We begin with a 90-residue minibinder that lays a helix and part of a sheet against a DUF2624 family protein from Lysinibacillus.

The target: MKQFELIEAFLSMSDKEIVNYAKQYDVHLSVQEVRSLRPLVHRANITWIITGIPNSFLRDVEQIIGRKKLKKLLQYYDLYKQK

The starting binder: SISIIELYGVEVIIEEVYEGGKLDYIILTFKDKNGNSFPITIYASLSLKEIIEKLEEKLKEIPEDSPLYKALLEIVERFKQAEFFEKLNQ

Co-folded model of the target and the binder:
């Protein structure tokens, strides 16, 4: 599924590689946070292009990494998407 | 699973169909207030470009002043935005 090539790249990366990748966006994840996020990655699908990211997914991410890190990721997503 | 959104007074019903735990296709059903409706099937194997082309072909069949056209066009634009992001990551 071509629109999910980032998902495949994420799934092929080690926990440490993901931690280093997130630092590029000034997001400092622990290895335990990365491990907890991995099951959530499988929920992403093409429907989200139509409906947007579900609030339940965002709440589950917030439970793992906290509101501060989530807002930072959403800011980069919004800036990247808009500009 | 089934999701429903509303665009321009049009109900857009999204049904996800799985095979072996993996998304196989979705069915988008557009339904206006007058009972006019049509489905579009989008296989998960299609690229974003192929999806956009399929949706744009359907747009040619719908009067531009109808709410059905406006609703489908909005979804086309959402896929085009997703395609733009994909190209940036290439």
């Amino acid at each position: 599924m071509k629109q999910f090539e980032l998902i495949e790249a994420f799934l092929s990366m080690s926990d440490k590689e993901i931690v280093n990748y997130a630092k590029q966006y000034d997001v400092h994840l622990s290895v335990q946070e990365v491990r907890s996020l991995r099951p959530l990655v499988h929920r992403a699908n093409i429907t989200w292009i139509i409906t947007g990211i579900p609030n339940s997914f965002l709440r589950d991410v917030e439970q793992i990494i906290g509101r501060k890190k989530l807002k930072k990721l959403l800011q980069y997503y919004d800036l990247y998407k808009q500009k | 699973s089934i999701s429903i959104i509303e665009l321009y007074g049009v109900e857009v019903i999204i049904e996800e169909v799985y095979e072996g735990g993996k998304l196989d296709y979705i069915i988008l059903t557009f339904k206006d207030k007058n009972g006019n409706s049509f489905p579009i099937t989008i296989y998960a194997s299609l690229s974003l470009k192929e999806i956009i082309e399929k949706l744009e072909e359907k747009l040619k069949e719908i009067p531009e002043d109808s709410p059905l056209y406006k609703a489908l066009l909005e979804i086309v634009e959402r896929f085009k935005q997703a395609e733009f992001f994909e190209k940036l990551n290439q």

Binder Ile14, Ile26, Leu28, Ile75, Phe79 and Ala82 gather around a hydrophobic patch formed by target Ile46, Ile49 and Ile50. Binder Glu16 and Arg78 add hydrogen bonds there, and the end of the second helix reaches target Tyr80.

Every structure and outcome here is predicted by computation, and none is measured. Each trial mutates the best binder so far, which we call the template.

## Trial 1: strands and helices

With p.Tyr18Arg, p.Leu23Lys, p.Leu48Phe and p.Arg78Asn, predicted association is disfavored relative to the template. No reliable pose emerges. The first three positions only graze the target in the template, so suspicion falls on losing Arg78, which hydrogen-bonds to the backbone of target Ile50.

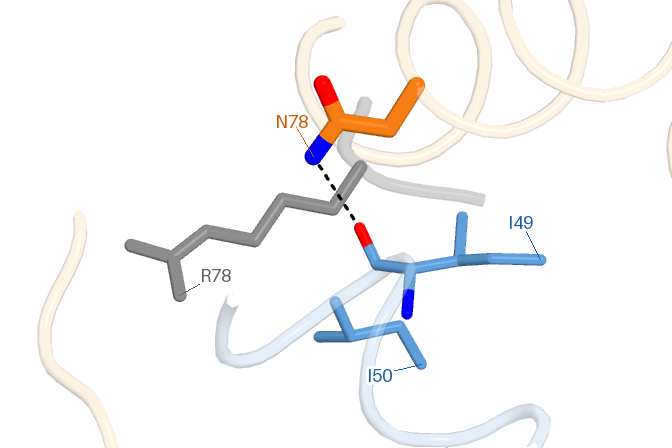
Here is p.Arg78Asn, old side chain gray and new orange, with target Ile49 and Ile50 in blue. Here and below, any dashes link polar atoms that lie close in one sampled model; the text counts only contacts that most of the models share.

## Trial 2: the third strand

Following p.Phe30Leu, predicted affinity is maintained. Neither side chain keeps a steady contact with the target, which may explain the indifference. The template stays.

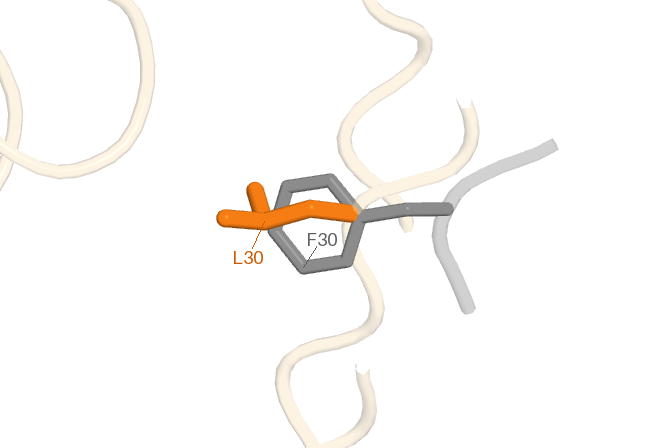
This is p.Phe30Leu, with no target residue near enough to draw.

## Trial 3: glycine in the loop

After p.Ala44Gly, the binder is expected to hold on about as tightly as the template. Alanine only brushes target Met1, so its methyl group probably contributes little. We keep the template.

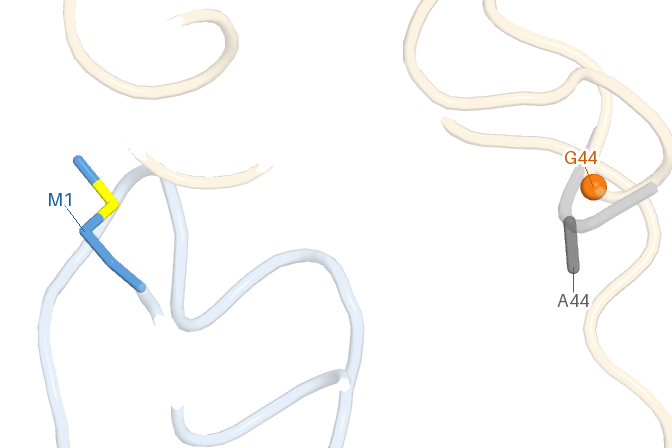
We see p.Ala44Gly with target Met1.

## Trial 4: loop and helix end

The short version for p.Ala44Ile, p.Leu46Gln, p.Glu83Tyr and p.Asn89Leu: better predicted binding. Position 89 trades a hydrogen bond to target Tyr80 for packing against target Leu6 and Tyr25, and its backbone bonds to target Tyr21. In the loop, Ile44 meets target Gln3 and Ile46, and the Gln46 backbone bonds to that same Gln3. Tyr83 makes no lasting contact. Either region could supply the gain, and all four mutations enter the template.

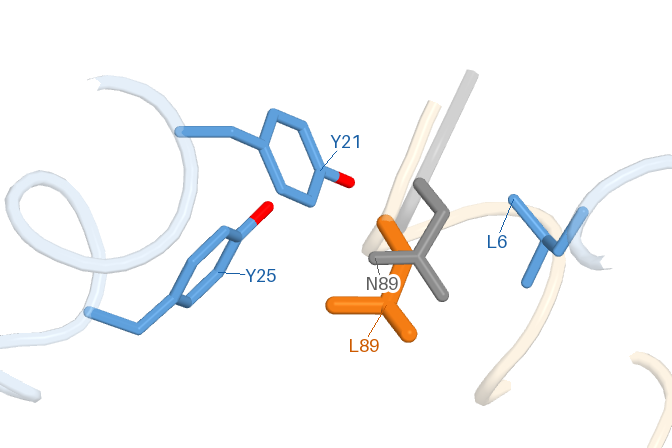
Here p.Asn89Leu appears with target Leu6, Tyr21 and Tyr25, the old binder laid onto the new pose.

## Trial 5: loop and second helix

The form with p.Ser47Lys, p.Phe79Met, p.Gln81Tyr and p.Glu86Gln is predicted to perform far worse than the template. It cannot be placed reliably. Binder Phe79 spans target Ile46, Ile49 and Ile50, and flexible methionine may cover them less well, though the other mutations could share the blame.

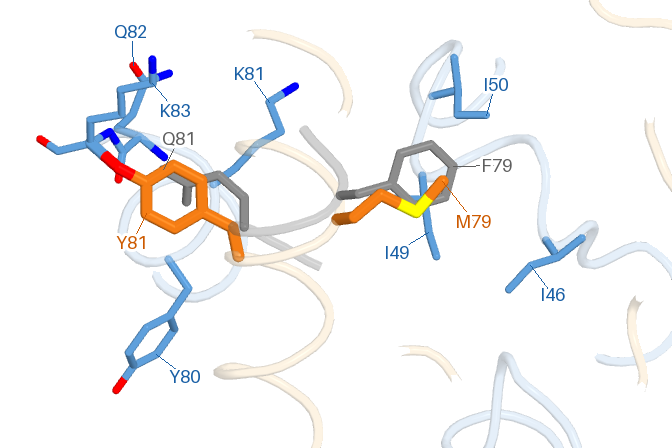
These are p.Gln81Tyr and p.Phe79Met, with target residues including Ile46, Ile49, Ile50, Tyr80 and Lys81.

## Trial 6: a charge at position 89

For the binder carrying p.Leu89Lys, computed association is less favorable than the template's. Leucine's packing against target Leu6 and Tyr25 disappears, and lysine merely skims target Ala9 and Ser12. A charged tip seems ill suited to this hydrophobic site.

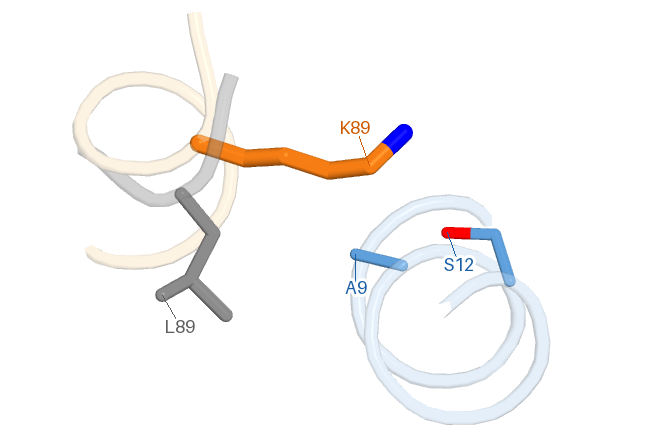
Here is p.Leu89Lys with target Ala9 and Ser12, the old binder laid onto the new pose.

## Trial 7: a ring at position 89

Following p.Phe30Leu, p.Glu57Lys and p.Leu89Phe, predicted affinity increases over the template's. Phe89 keeps leucine's partners, target Leu6 and Tyr25, and also rests against target Tyr21. The larger ring is the likeliest cause, since positions 30 and 57 have no steady target contact and p.Phe30Leu alone is neutral. All three carry forward.

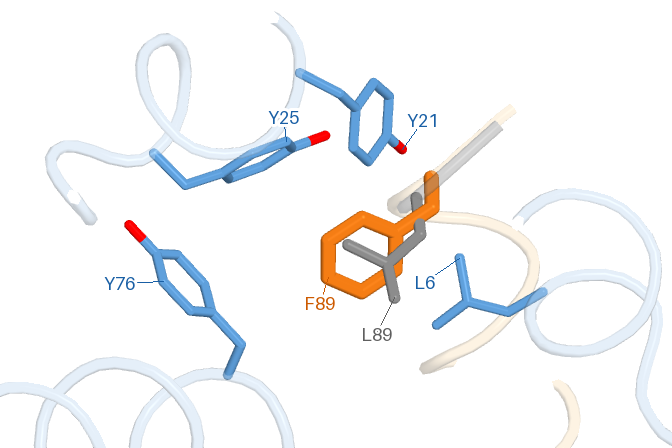
We see p.Leu89Phe with target Leu6, Tyr21, Tyr25 and Tyr76.

## Trial 8: aromatics along the helix

After p.Gln81Tyr, p.Glu86Phe and p.Phe89Tyr, the modelled binder holds on more loosely than the template. Positions 81 and 86 lose their hydrogen bonds to the backbones of target Tyr80 and Glu5, and Tyr89 retains only target Tyr21. The new rings do find packing, but apparently too little to compensate.

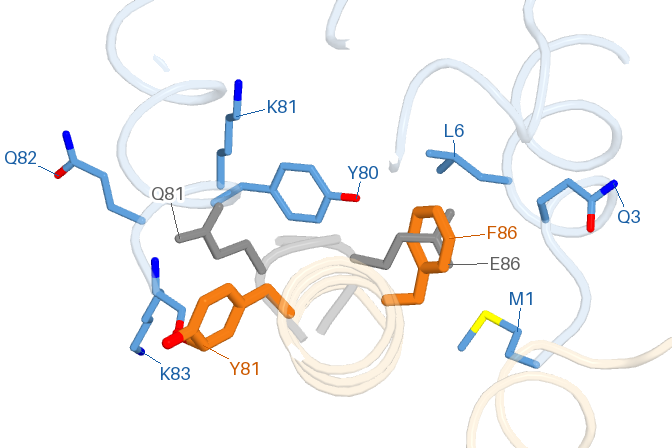
These are p.Gln81Tyr and p.Glu86Phe, with target residues including Leu6, Tyr80 and Lys83.

## Trial 9: sheet, loop and helix

The short version for p.Ser3Tyr, p.Glu16Tyr, p.Ser45Leu and p.Arg78Asn: far worse predicted binding. Without a dependable pose, we can only consider what is removed. Glu16 hydrogen-bonds to target Asn45 and Thr47, and Arg78 to target Ile50, so either loss could matter.

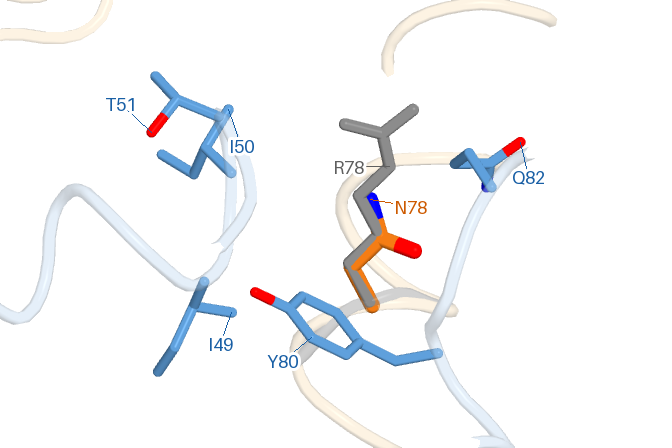
Here p.Arg78Asn is laid onto the earlier pose, with target Ile49, Ile50, Thr51, Tyr80 and Gln82.

## Trial 10: positions 44, 74 and 79

The form with p.Ile44Val, p.Glu74Gln and p.Phe79Ala performs far worse than the template in the prediction. Its pose is uncertain. Valine trims the loop only slightly and Glu74 has no steady target contact, so the plausible culprit is removing the Phe79 ring from the target's isoleucine patch.

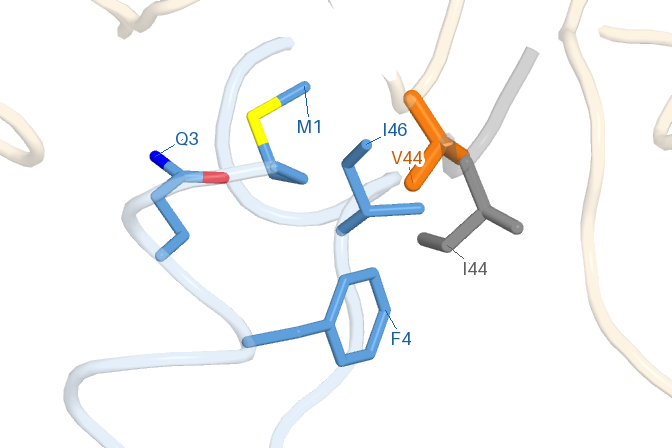
This is p.Ile44Val with target Met1, Gln3, Phe4 and Ile46.

## Trial 11: serine in the loop

With p.Ile44Ser, predicted association is on par with the template, which stays. Serine gives up packing against target Met1 and Gln3 but keeps the backbone hydrogen bond to Gln3. The main chain may be what counts here, although new contacts with target Tyr80 could offset a loss.

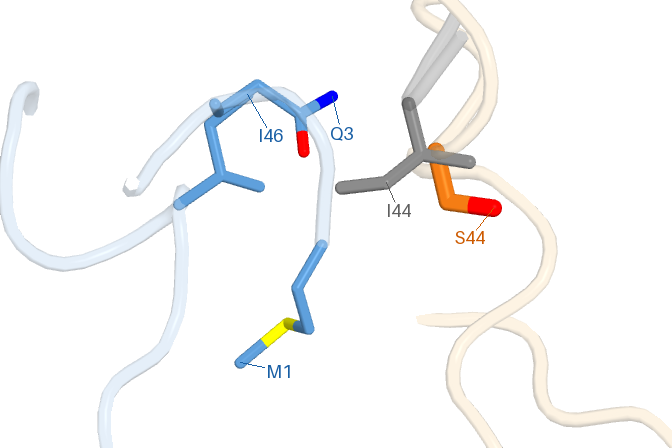
We see p.Ile44Ser with target Met1, Gln3 and Ile46.

## Trial 12: positions 22, 46 and 85

Following p.Lys22Glu, p.Gln46Leu and p.Phe85Ile, computed affinity rises above the template's. Ile85 keeps target Tyr77 and releases target Tyr76, Leu46 loses a backbone bond to target Gln3, and position 22 stays out of contact. These local changes hardly explain a gain. It may come from new hydrogen bonds elsewhere: binder Glu77 to target Tyr80, and binder Gln81 to the backbone of target Tyr77. All three mutations join the template.

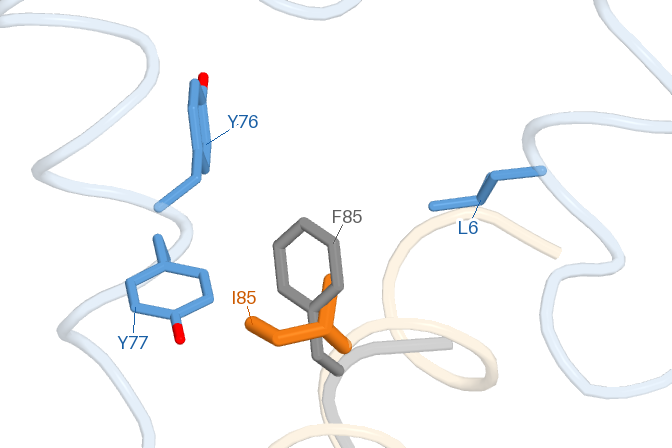
Here is p.Phe85Ile with target Leu6, Tyr76 and Tyr77.

## Trial 13: alanine in the sheet

After p.Leu28Ala, the binder is predicted to hold on more tightly than the template. Leucine presses against target Ile50, whereas alanine scarcely reaches it. Yet binder Ile26 now meets target Ile46, binder Ile51 meets target Gln3, and the Ser45 backbone bonds to target Lys2. Perhaps less bulk lets the neighboring surfaces settle together. We carry it forward.

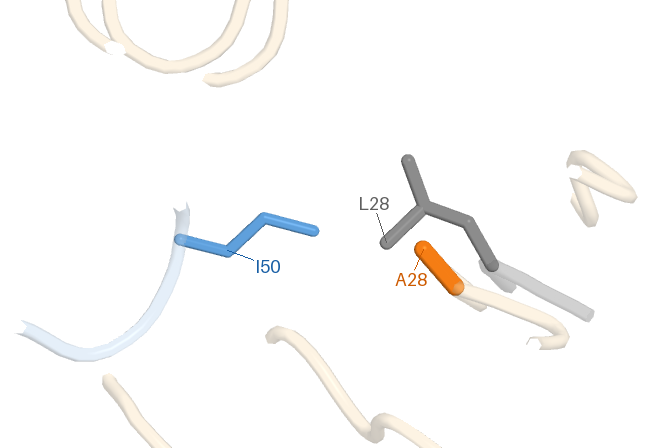
This is p.Leu28Ala with target Ile50.

## Trial 14: positions 45, 80 and 89

The short version for p.Ser45Trp, p.Lys80Leu and p.Phe89Ile: far worse expected binding. Trp45 loses the backbone bond to target Lys2, and Leu80 leaves target Tyr80. Ile89 keeps only target Leu6, presumably lacking the ring's reach toward the target's tyrosines. We cannot separate these costs.

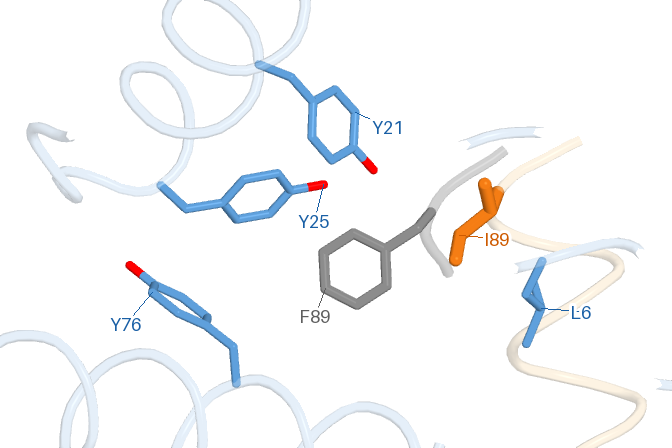
We see p.Phe89Ile with target Leu6, Tyr21, Tyr25 and Tyr76.

## Trial 15: arginine to lysine

The p.Arg78Lys form is predicted to perform far worse than the template. Lysine preserves the charge and the packing against target Ile49 and Ile50, but the hydrogen bond to the Ile50 backbone is gone. This single mutation suggests that the reach and bonding geometry of arginine's guanidinium group are what the site needs.

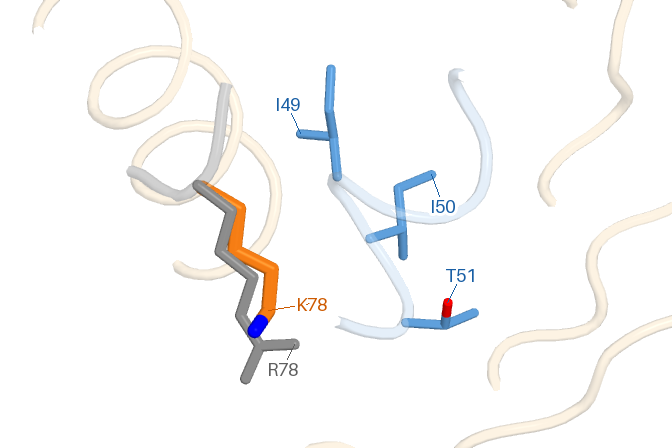
Here is p.Arg78Lys with target Ile49, Ile50 and Thr51.

## Trial 16: neighbors on the helix

With p.Phe84Tyr, p.Ile85Met and p.Glu86Asp, modelled association is strongly disfavored relative to the template. Asp86 keeps its bonds to the backbones of target Glu5 and Leu6, and Met85 adds contact with target Tyr80. However, binder positions 77, 80 and 84 all lose hold of that tyrosine, a rearrangement that may explain the drop.

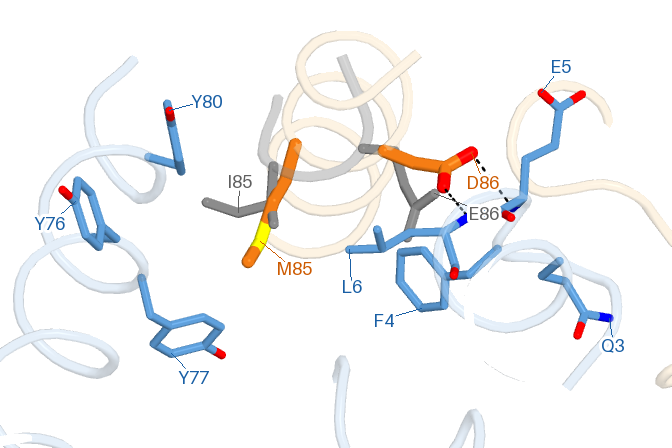
These are p.Glu86Asp and p.Ile85Met, with target residues including Phe4, Glu5, Leu6, Tyr77 and Tyr80.

## Trial 17: both ends of the chain

Following p.Ile5Leu, p.Leu88Gln and p.Phe89Leu, predicted affinity falls far below the template's. Leu5 preserves contact with target Ile50 and Thr51, and Gln88 picks up target Tyr80. Leu89 loses target Tyr25 and Tyr76, while the loop loses backbone bonds to target Lys2 and Gln3. This fits a preference for phenylalanine at 89 without isolating it.

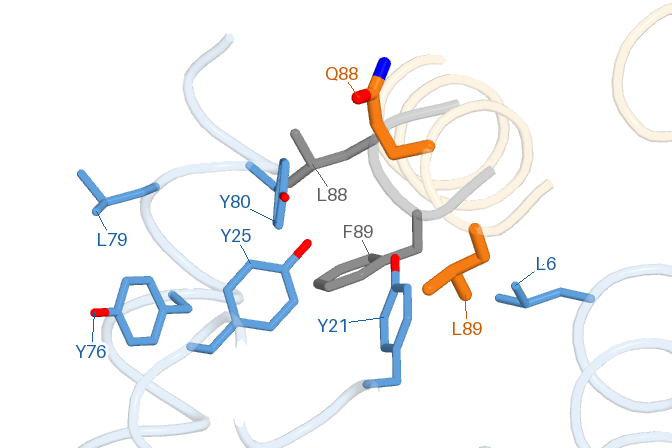
We see p.Phe89Leu and p.Leu88Gln with target Leu6, Tyr21, Tyr25, Tyr76, Leu79 and Tyr80.

## Trial 18: sheet and first helix

After p.Ser3His, p.Ile5Tyr, p.Tyr43Asp and p.Leu48Gln, the expected hold is far looser than the template's. There is no trustworthy pose to explain it. Tyr5 might crowd target Ile50 and Thr51, where isoleucine fits, or Asp43 might unsettle its own strand.

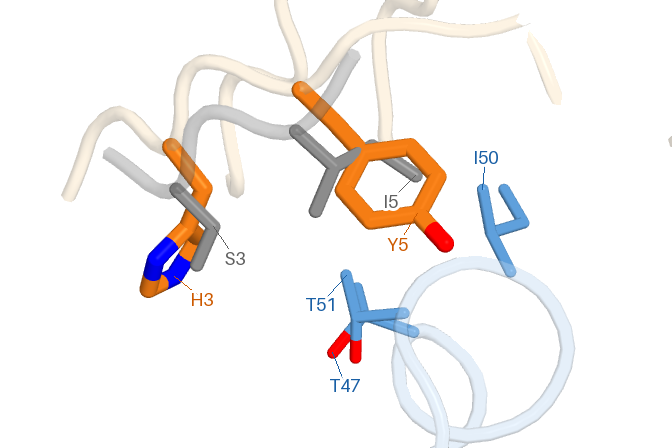
Here are p.Ile5Tyr and p.Ser3His with target Thr47, Ile50 and Thr51.

## Trial 19: third strand and second helix

The short version for p.Leu23Ile, p.Arg78Ser, p.Lys80Arg and p.Phe84Leu: far worse predicted binding. The pose is unresolved. Serine is probably too short to replace arginine's bond to target Ile50, though the mutations at 80 and 84 may also disturb packing around target Tyr80.

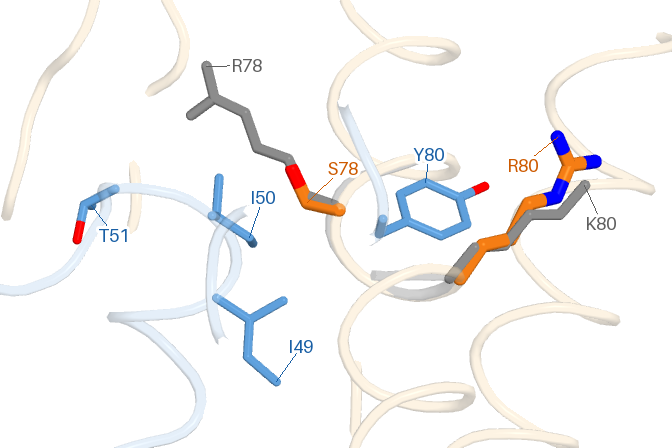
Here p.Arg78Ser and p.Lys80Arg are laid onto the earlier pose, with target Ile49, Ile50, Thr51 and Tyr80.

## What this target wants

The best design is the template from trial 13, predicted to bind far better than the start, with a confidently modelled interface. It carries p.Lys22Glu, p.Leu28Ala, p.Phe30Leu, p.Ala44Ile, p.Glu57Lys, p.Glu83Tyr, p.Phe85Ile and p.Asn89Phe, with position 46 back to leucine. The mutations at 22, 30, 57 and 83 may simply be passengers.

Its sequence: SISIIELYGVEVIIEEVYEGGELDYIIATLKDKNGNSFPITIYISLSLKEIIEKLEKKLKEIPEDSPLYKALLEIVERFKQAYFIEKLFQ

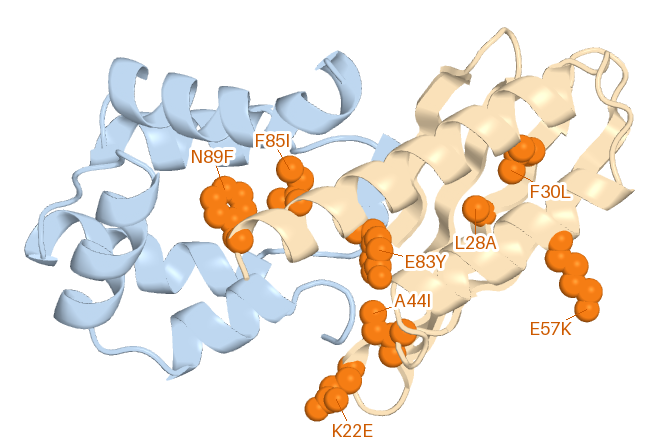
The final complex has the target in pale blue, the binder in pale orange and the side chains that differ from the start as orange spheres.

The predictions favor hydrophobic cover over target Ile46, Ile49 and Ile50, supplied by binder Phe79 and the isoleucines at 5, 14, 26 and 75, with a small alanine at 28. At the edge of this patch, they strongly favor Arg78 bonding to the target backbone, while binder Glu16 bonds to target Asn45 and Thr47.

They also favor phenylalanine at binder position 89, among target Leu6, Tyr25 and Tyr76. On evidence from grouped mutations, they favor keeping the hydrogen bonds of binder Glu77, Gln81 and Glu86, and the packing of binder Lys80, Phe84 and Ile85 around target Tyr77 and Tyr80. The binder's loop at 44 to 46 holds target Lys2 and Gln3 through its backbone, and position 44 accepts either isoleucine or serine.

The predictions argue against lysine at 89 and, less directly, against shrinking Phe79 or Phe89 or exchanging the polar side chains at 81 and 86 for rings. Their clearest warning is against replacing Arg78, even with lysine.